Interviewer: The target is a DUF4286 domain-containing protein from a Flavobacteriaceae bacterium: MIIYNITAVVEPSQLNSWQAFTSSFLKGLMKTNFFTAVKYCKIYTPSNEAPSFSIQCTTSSQERLLSFLEEHAQDFDQMVAEAFGDQVLLFKTTLEEIEHLSSS

The starting nanobody is: QVQLVESGGGLVQAGGSLRLSCAASGFTGSPYRMAWYRQAPGKEREWVAAIYILYDIIKYADSVKGRFTISRDNAKNTVYLQMNSLKPEDTAVYYCYVRRRRGYWGQGTQVTVSA

Computed backbone of the complex, before any changes:
């Protein structure tokens, strides 16, 4: 299981606009049909650091993630740049789930 | 072969309106992004408006917000730009841009706004 994680660092003045943008953006990610799940999380940071968020997109394999990136990644970067310029910074990390333990 | 045909440009007085159209033919599959750009004499080409189709997100450059409206006709792969309250500084060649994986540019249509 592969998780494509996007960390967004958001200027405080852009928080309301960012939340409105992500509402539509998360739905669009699911409509690409490359992800089985998309999670949107707040990253807790010290009060002197800019607000940060995580968008975690789950897919079956690195090969499928590469296909998504080739076909769709340009749109995400361009939408954020057009909407926020440098007031939202994006960082991308690819994670592989090695172990999953759950209580049940 | 993909072709983009722009139309609707012309000469208009300040405060007037124009509607640009861009018809895409030969395009395989549904586009992911449809956009308008413009280039004034002696300036770099600048983005004006875009539609991100899978996301249903529309964005505008600050200089045109509230005056310009981008829209599309899904059935015809056609994108429109309704330009209201035109100003002399809107004078430019307007280009449509349509992309799935590969993007294509139109040849441009001249918009001239007289004082």

Every structure and outcome here is a computed prediction, with no binding measurements behind it.

The first edit is R33L. Binder Arg33, in CDR1, rests against target Gln78 and forms a salt bridge with Glu82. What's the verdict?

Designer: Neutral. Predicted binding is about the same, and the starting design remains the baseline. Leucine finds no lasting contact, binder Lys59 leaves target Ala83, and binder Arg99 leaves target Gln74. The salt bridge seems dispensable, perhaps because other binder residues also engage target Glu82.

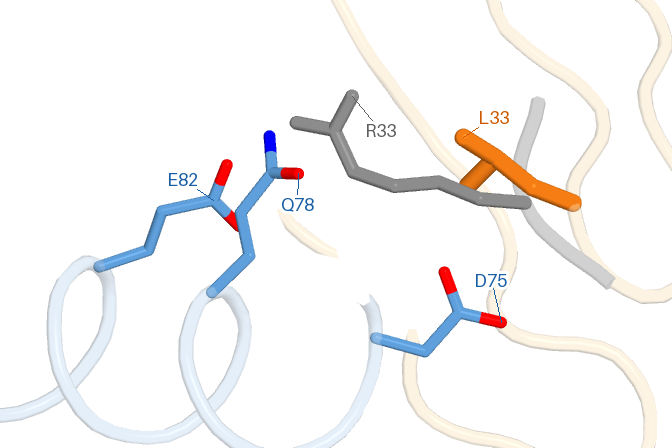
R33L is shown with the old side chain in gray, the new one in orange, and target Asp75, Gln78 and Glu82 in blue. Each close-up shows one of several predicted models, with close polar atoms joined by dashes; only those that persist from model to model count as bonds in the text.

Interviewer: In the binder's CDR2, Tyr52 lies against target Asp75, Gln78, Met79 and Glu82, hydrogen bonding to Glu82 and the Met79 backbone. Binder Tyr55 touches target Phe25, Gly28, Leu29 and Met79. How does binding shift, if at all, with Y52P/Y55R?

Designer: It shifts far downward in the prediction, and no reliable bound arrangement emerges. Proline removes the tyrosine's hydrogen bonds and may distort the loop, while arginine brings charge to a greasy patch. Their effects can't be separated here.

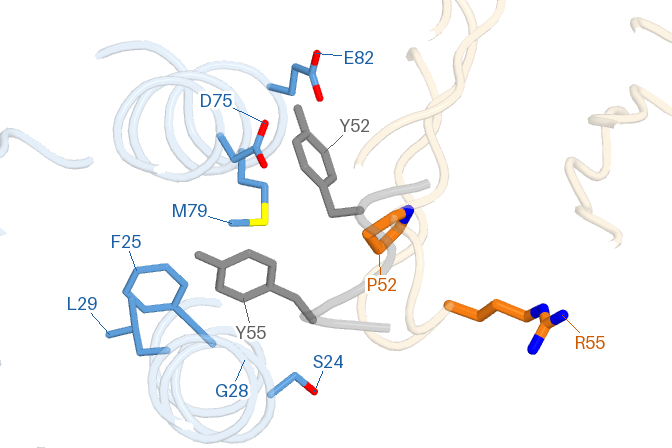
Y52P/Y55R is overlaid on the baseline pose, with target Ser24, Phe25, Gly28, Leu29, Asp75, Met79 and Glu82.

Interviewer: Y52D changes only the tyrosine bonded to target Met79 and Glu82. Rank it against the baseline: which binds more strongly?

Designer: The baseline, by a wide predicted margin. The variant can't be placed with confidence. Aspartate probably falls short of the ring's contacts, and its negative charge may repel target Asp75 and Glu82.

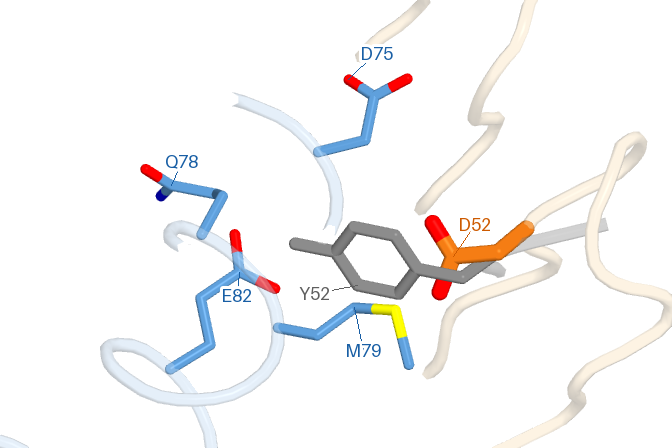
Y52D is shown with target Asp75, Gln78, Met79 and Glu82.

Interviewer: Y32G/Y52N replaces that same tyrosine along with binder Tyr32, a CDR1 residue that touches target Glu71 and His72 and hydrogen bonds to Glu71. What's the verdict?

Designer: Unfavourable, with much weaker predicted binding and no dependable pose. Losing two rings likely strips away much of the packing, though neither edit can be singled out.

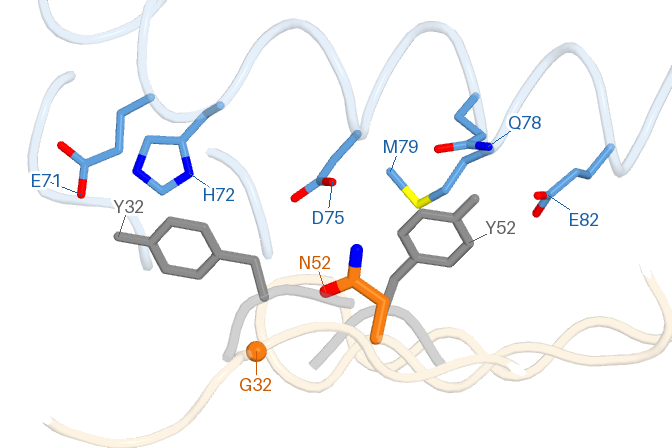
Y32G/Y52N is overlaid on the baseline pose, with target Glu71, His72, Asp75, Gln78, Met79 and Glu82.

Interviewer: Binder Arg99, in CDR3, touches and hydrogen bonds to target Gln74 and forms a salt bridge with Asp75. Can you tell me whether binding shifts with R99L?

Designer: It is predicted to drop sharply, leaving the binder's position uncertain. Leucine has neither a charge nor a side-chain hydrogen bond donor, so it seems poorly suited to this polar, acidic spot.

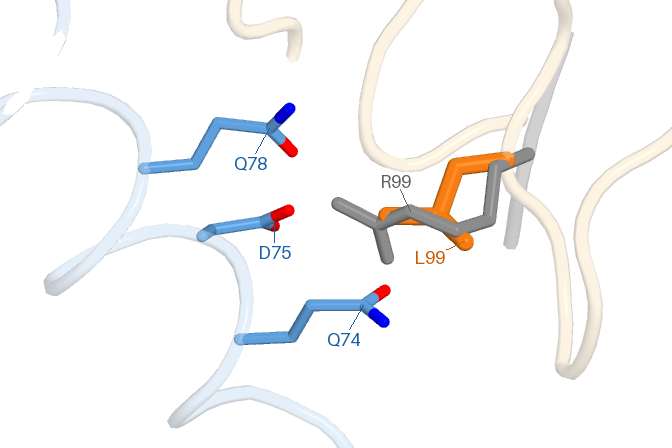
R99L is overlaid on the baseline pose, with target Gln74, Asp75 and Gln78.

Interviewer: R99Y puts tyrosine in place of that partner of target Gln74 and Asp75. Which ranks higher, variant or baseline?

Designer: The baseline is expected to bind far more strongly, and the variant has no convincing fit. Tyrosine can donate a hydrogen bond, so the missing feature may be arginine's positive charge or flexible reach.

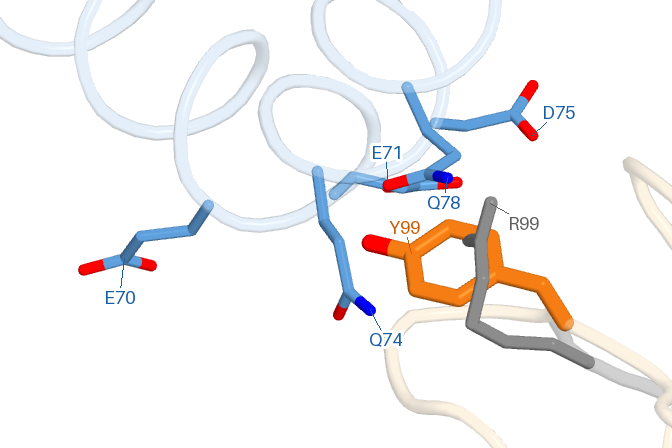
R99Y is shown with target Glu70, Glu71, Gln74, Asp75 and Gln78.

Interviewer: What's the verdict on Y32H/Y52T, which changes the binder rings facing target Glu71 and His72 and the stretch from Asp75 to Glu82?

Designer: Unfavourable. Modelled binding is much weaker, with no trustworthy contacts to inspect. The earlier variants make the loss of binder Tyr52 the likelier cause, but this pair doesn't reveal what histidine does alone.

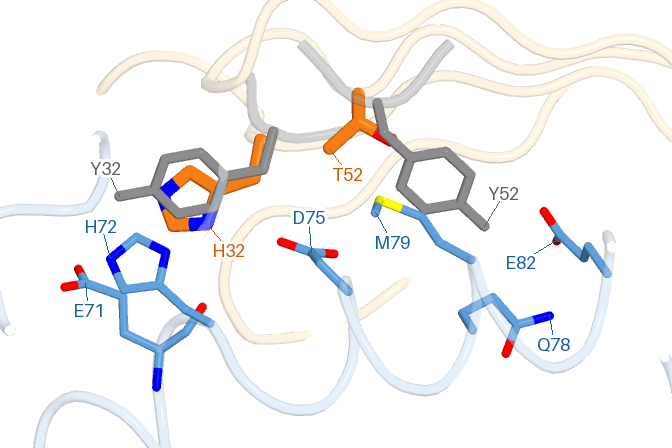
Y32H/Y52T is shown with target Glu71, His72, Asp75, Gln78, Met79 and Glu82.

Interviewer: Binder Tyr55 covers the patch around target Phe25 and Met79, and binder Arg100, in CDR3, forms a salt bridge with target Glu71. Does binding shift with Y55H/R100T?

Designer: It shifts steeply downward in the prediction, and the bound geometry is uncertain. The cause could be the lost salt bridge, a more polar ring on a hydrophobic patch, or both.

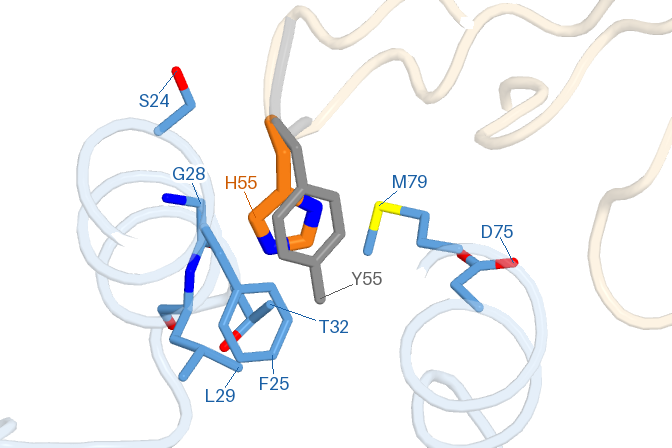
The Y55H edit is overlaid on the baseline pose, with target Ser24, Phe25, Gly28, Leu29, Thr32, Asp75 and Met79.

Interviewer: Y55A leaves a methyl group in place of the side chain touching target Phe25, Gly28, Leu29 and Met79. How does it rank against the baseline?

Designer: The variant is predicted to be stronger and becomes the baseline. Ala55 keeps only target Met79, while binder Leu54 gains target Lys31 and binder Lys59 gains target Phe21. Binder Arg33 and Ile57 lose target Gln78 and Met79 respectively, and binder Arg99 loses its hydrogen bond to target Gln74. A small side chain may let CDR2 settle more comfortably against the helices.

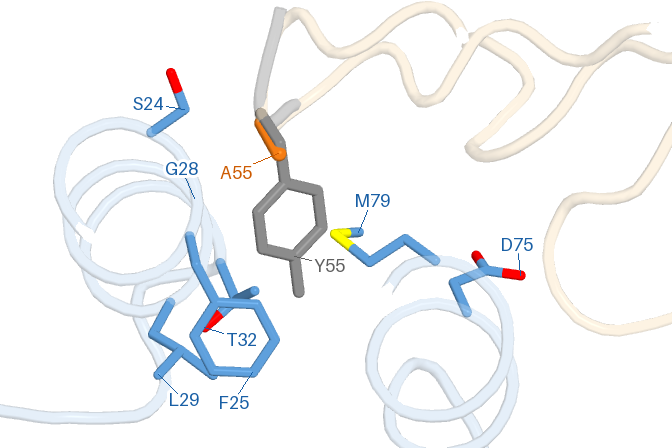
Y55A is shown with target Ser24, Phe25, Gly28, Leu29, Thr32, Asp75 and Met79.

Interviewer: Binder Arg99 now hydrogen bonds to the backbone of target Glu71 and still pairs with Asp75. What's the verdict on R99S?

Designer: Unfavourable, with weaker predicted binding. Serine only grazes target Asp75, and binder Tyr52 loses target Gln78. As with leucine and tyrosine, the result suggests that this site prefers a long, positive side chain.

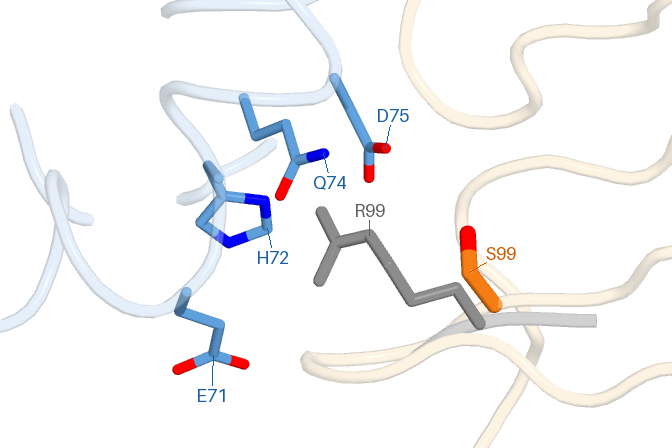
R99S is shown with target Glu71, His72, Gln74 and Asp75.

Interviewer: Binder Tyr32 still leans on target Glu71 and His72, with a hydrogen bond to Glu71. How does binding shift, if at all, with Y32L?

Designer: Computed binding falls a long way. Leucine keeps target His72 but loses Glu71 entirely, and binder Lys59 comes away from target Phe21. A branched side chain may be unable to span the two neighbouring residues as a flat ring does.

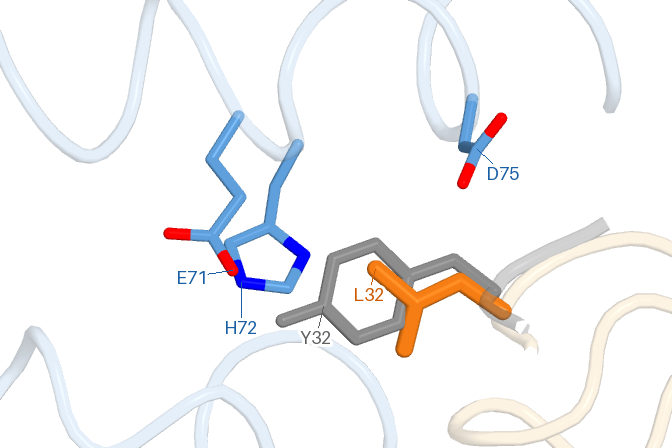
Y32L is shown with target Glu71, His72 and Asp75.

Interviewer: Binder Tyr52 currently touches target Asp75, Gln78, Met79 and Glu82, hydrogen bonding to the last. Rank Y52R against the baseline.

Designer: The baseline is far stronger in the prediction, and the variant has no reliable placement. Even a charge that complements the nearby acids doesn't substitute for tyrosine, which suggests that the ring's shape and hydroxyl position matter.

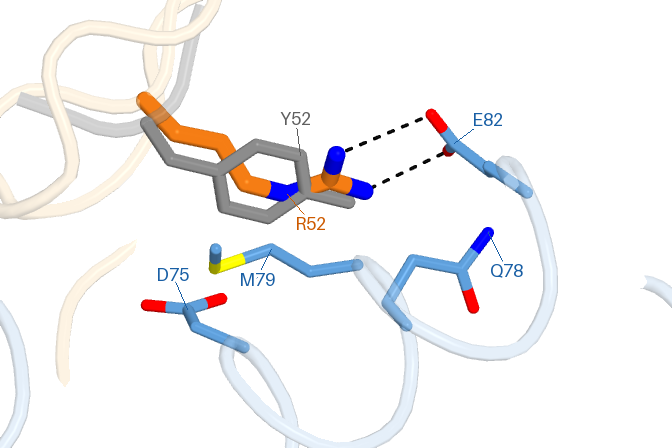
Y52R is shown with target Asp75, Gln78, Met79 and Glu82.

Interviewer: Binder Arg102, in CDR3, makes no consistent contact with the target. What's the verdict on R102P?

Designer: Unfavourable. Predicted binding is far weaker and the pose is uncertain. Direct contacts don't explain this. Proline restricts the backbone and might bend the loop carrying binder Arg99 out of position.

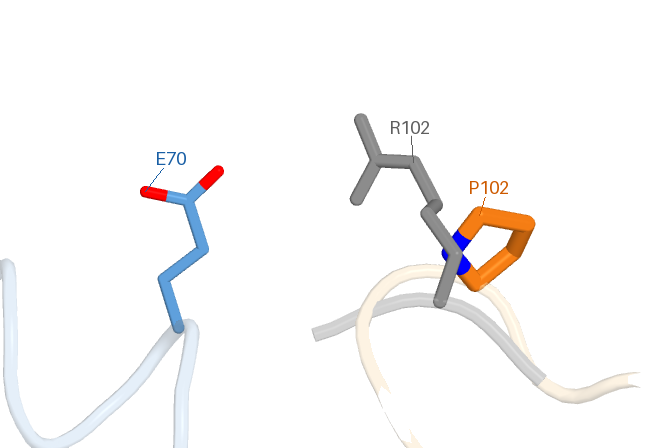
R102P is shown with target Glu70.

Interviewer: Y32H/R101G replaces binder Tyr32, with its hydrogen bond to target Glu71 and contact with His72, and CDR3's Arg101, which also touches target Glu71. Can you tell me whether binding shifts?

Designer: It shifts upward in the prediction, so both edits join Y55A in the baseline. His32 lies against target Glu71 and His72 without the hydrogen bond, and Gly101 just brushes target Glu70 and Glu71. Histidine may preserve the ring packing that leucine lacks, and glycine may relax the loop, but neither can be credited alone.

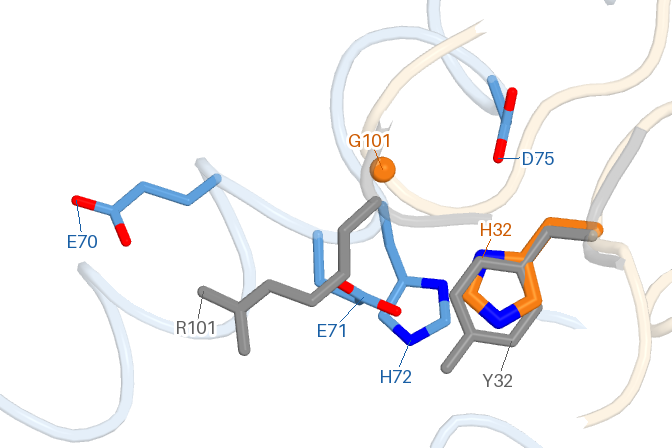
Y32H/R101G is shown with target Glu70, Glu71, His72 and Asp75.

Interviewer: In this baseline, binder Lys59 in CDR2 touches target Ala83. Which binds more strongly, K59T or the baseline?

Designer: The variant is predicted to be far stronger, and K59T is carried forward. Threonine sits against target Glu82 and hydrogen bonds to it. Its short side chain probably holds a hydroxyl right beside the acid, where the long, flexible lysine makes no salt bridge despite its charge.

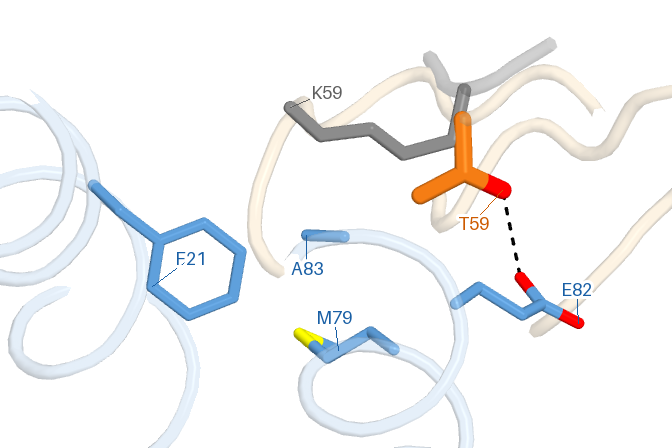
K59T is shown with target Phe21, Met79, Glu82 and Ala83.

Interviewer: Binder Leu54, also in CDR2, rests on target Lys31 and Thr32. What's the verdict on L54W?

Designer: Unfavourable, with far weaker modelled binding. Tryptophan reaches target Phe25, Gly28, Leu29, Thr32, His72, Asp75 and Met79, hydrogen bonding to Asp75, and binder Arg33 regains target Gln78. However, binder Tyr52 loses the hydrogen bond it makes to the target Met79 backbone in this baseline, and binder Arg99 leaves target Gln74. The bulky ring may gain its contacts by displacing more valuable ones.

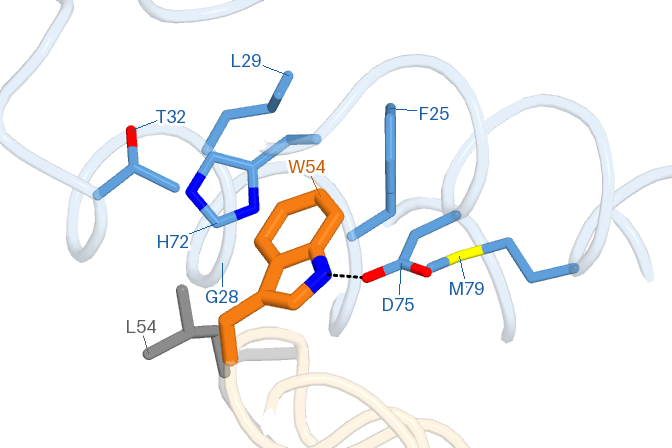
L54W is shown with target Phe25, Gly28, Leu29, Thr32, His72, Asp75 and Met79.

Interviewer: Which design comes out best overall?

Designer: The one carrying Y32H/Y55A/K59T/R101G, which has a confidently modelled interface and far stronger predicted binding than the start: QVQLVESGGGLVQAGGSLRLSCAASGFTGSPHRMAWYRQAPGKEREWVAAIYILADIITYADSVKGRFTISRDNAKNTVYLQMNSLKPEDTAVYYCYVRRGRGYWGQGTQVTVSA

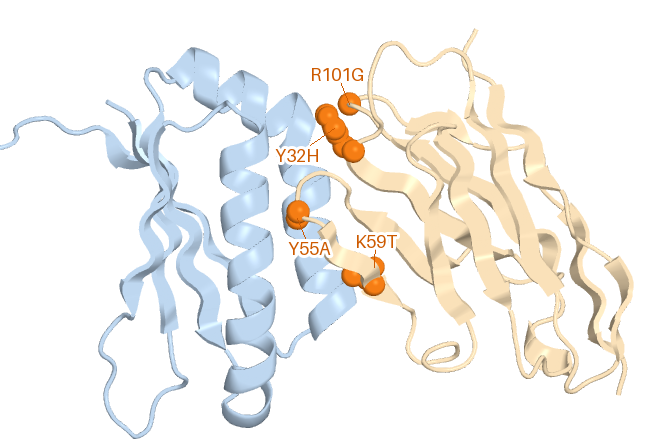
The whole final complex is shown with the target in pale blue, the binder in pale orange, and side chains that differ from the start as orange spheres.

Interviewer: What does this target want from a binder?

Designer: The predictions favour a close fit along the target's acidic helical face, from Glu71 to Glu82. That means tyrosine at binder position 52, bonding to target Glu82 and the Met79 backbone, and arginine at 99, pairing with target Asp75. Threonine at 59 adds a hydrogen bond to target Glu82, which binder Arg33 and framework Trp47 also contact. A flat ring at 32 appears to suit target Glu71 and His72.

Nearby, they favour modest nonpolar side chains: binder Ala55 on target Met79 and binder Leu54 on target Lys31 and Thr32. Binder Ile57 covers target Phe21 and Ser24, though no variant tests it.

They argue against replacing binder Tyr52 or Arg99, and against leucine at 32, tryptophan at 54 or proline at 102. On this surface, well-placed contacts seem to matter more than extra ones.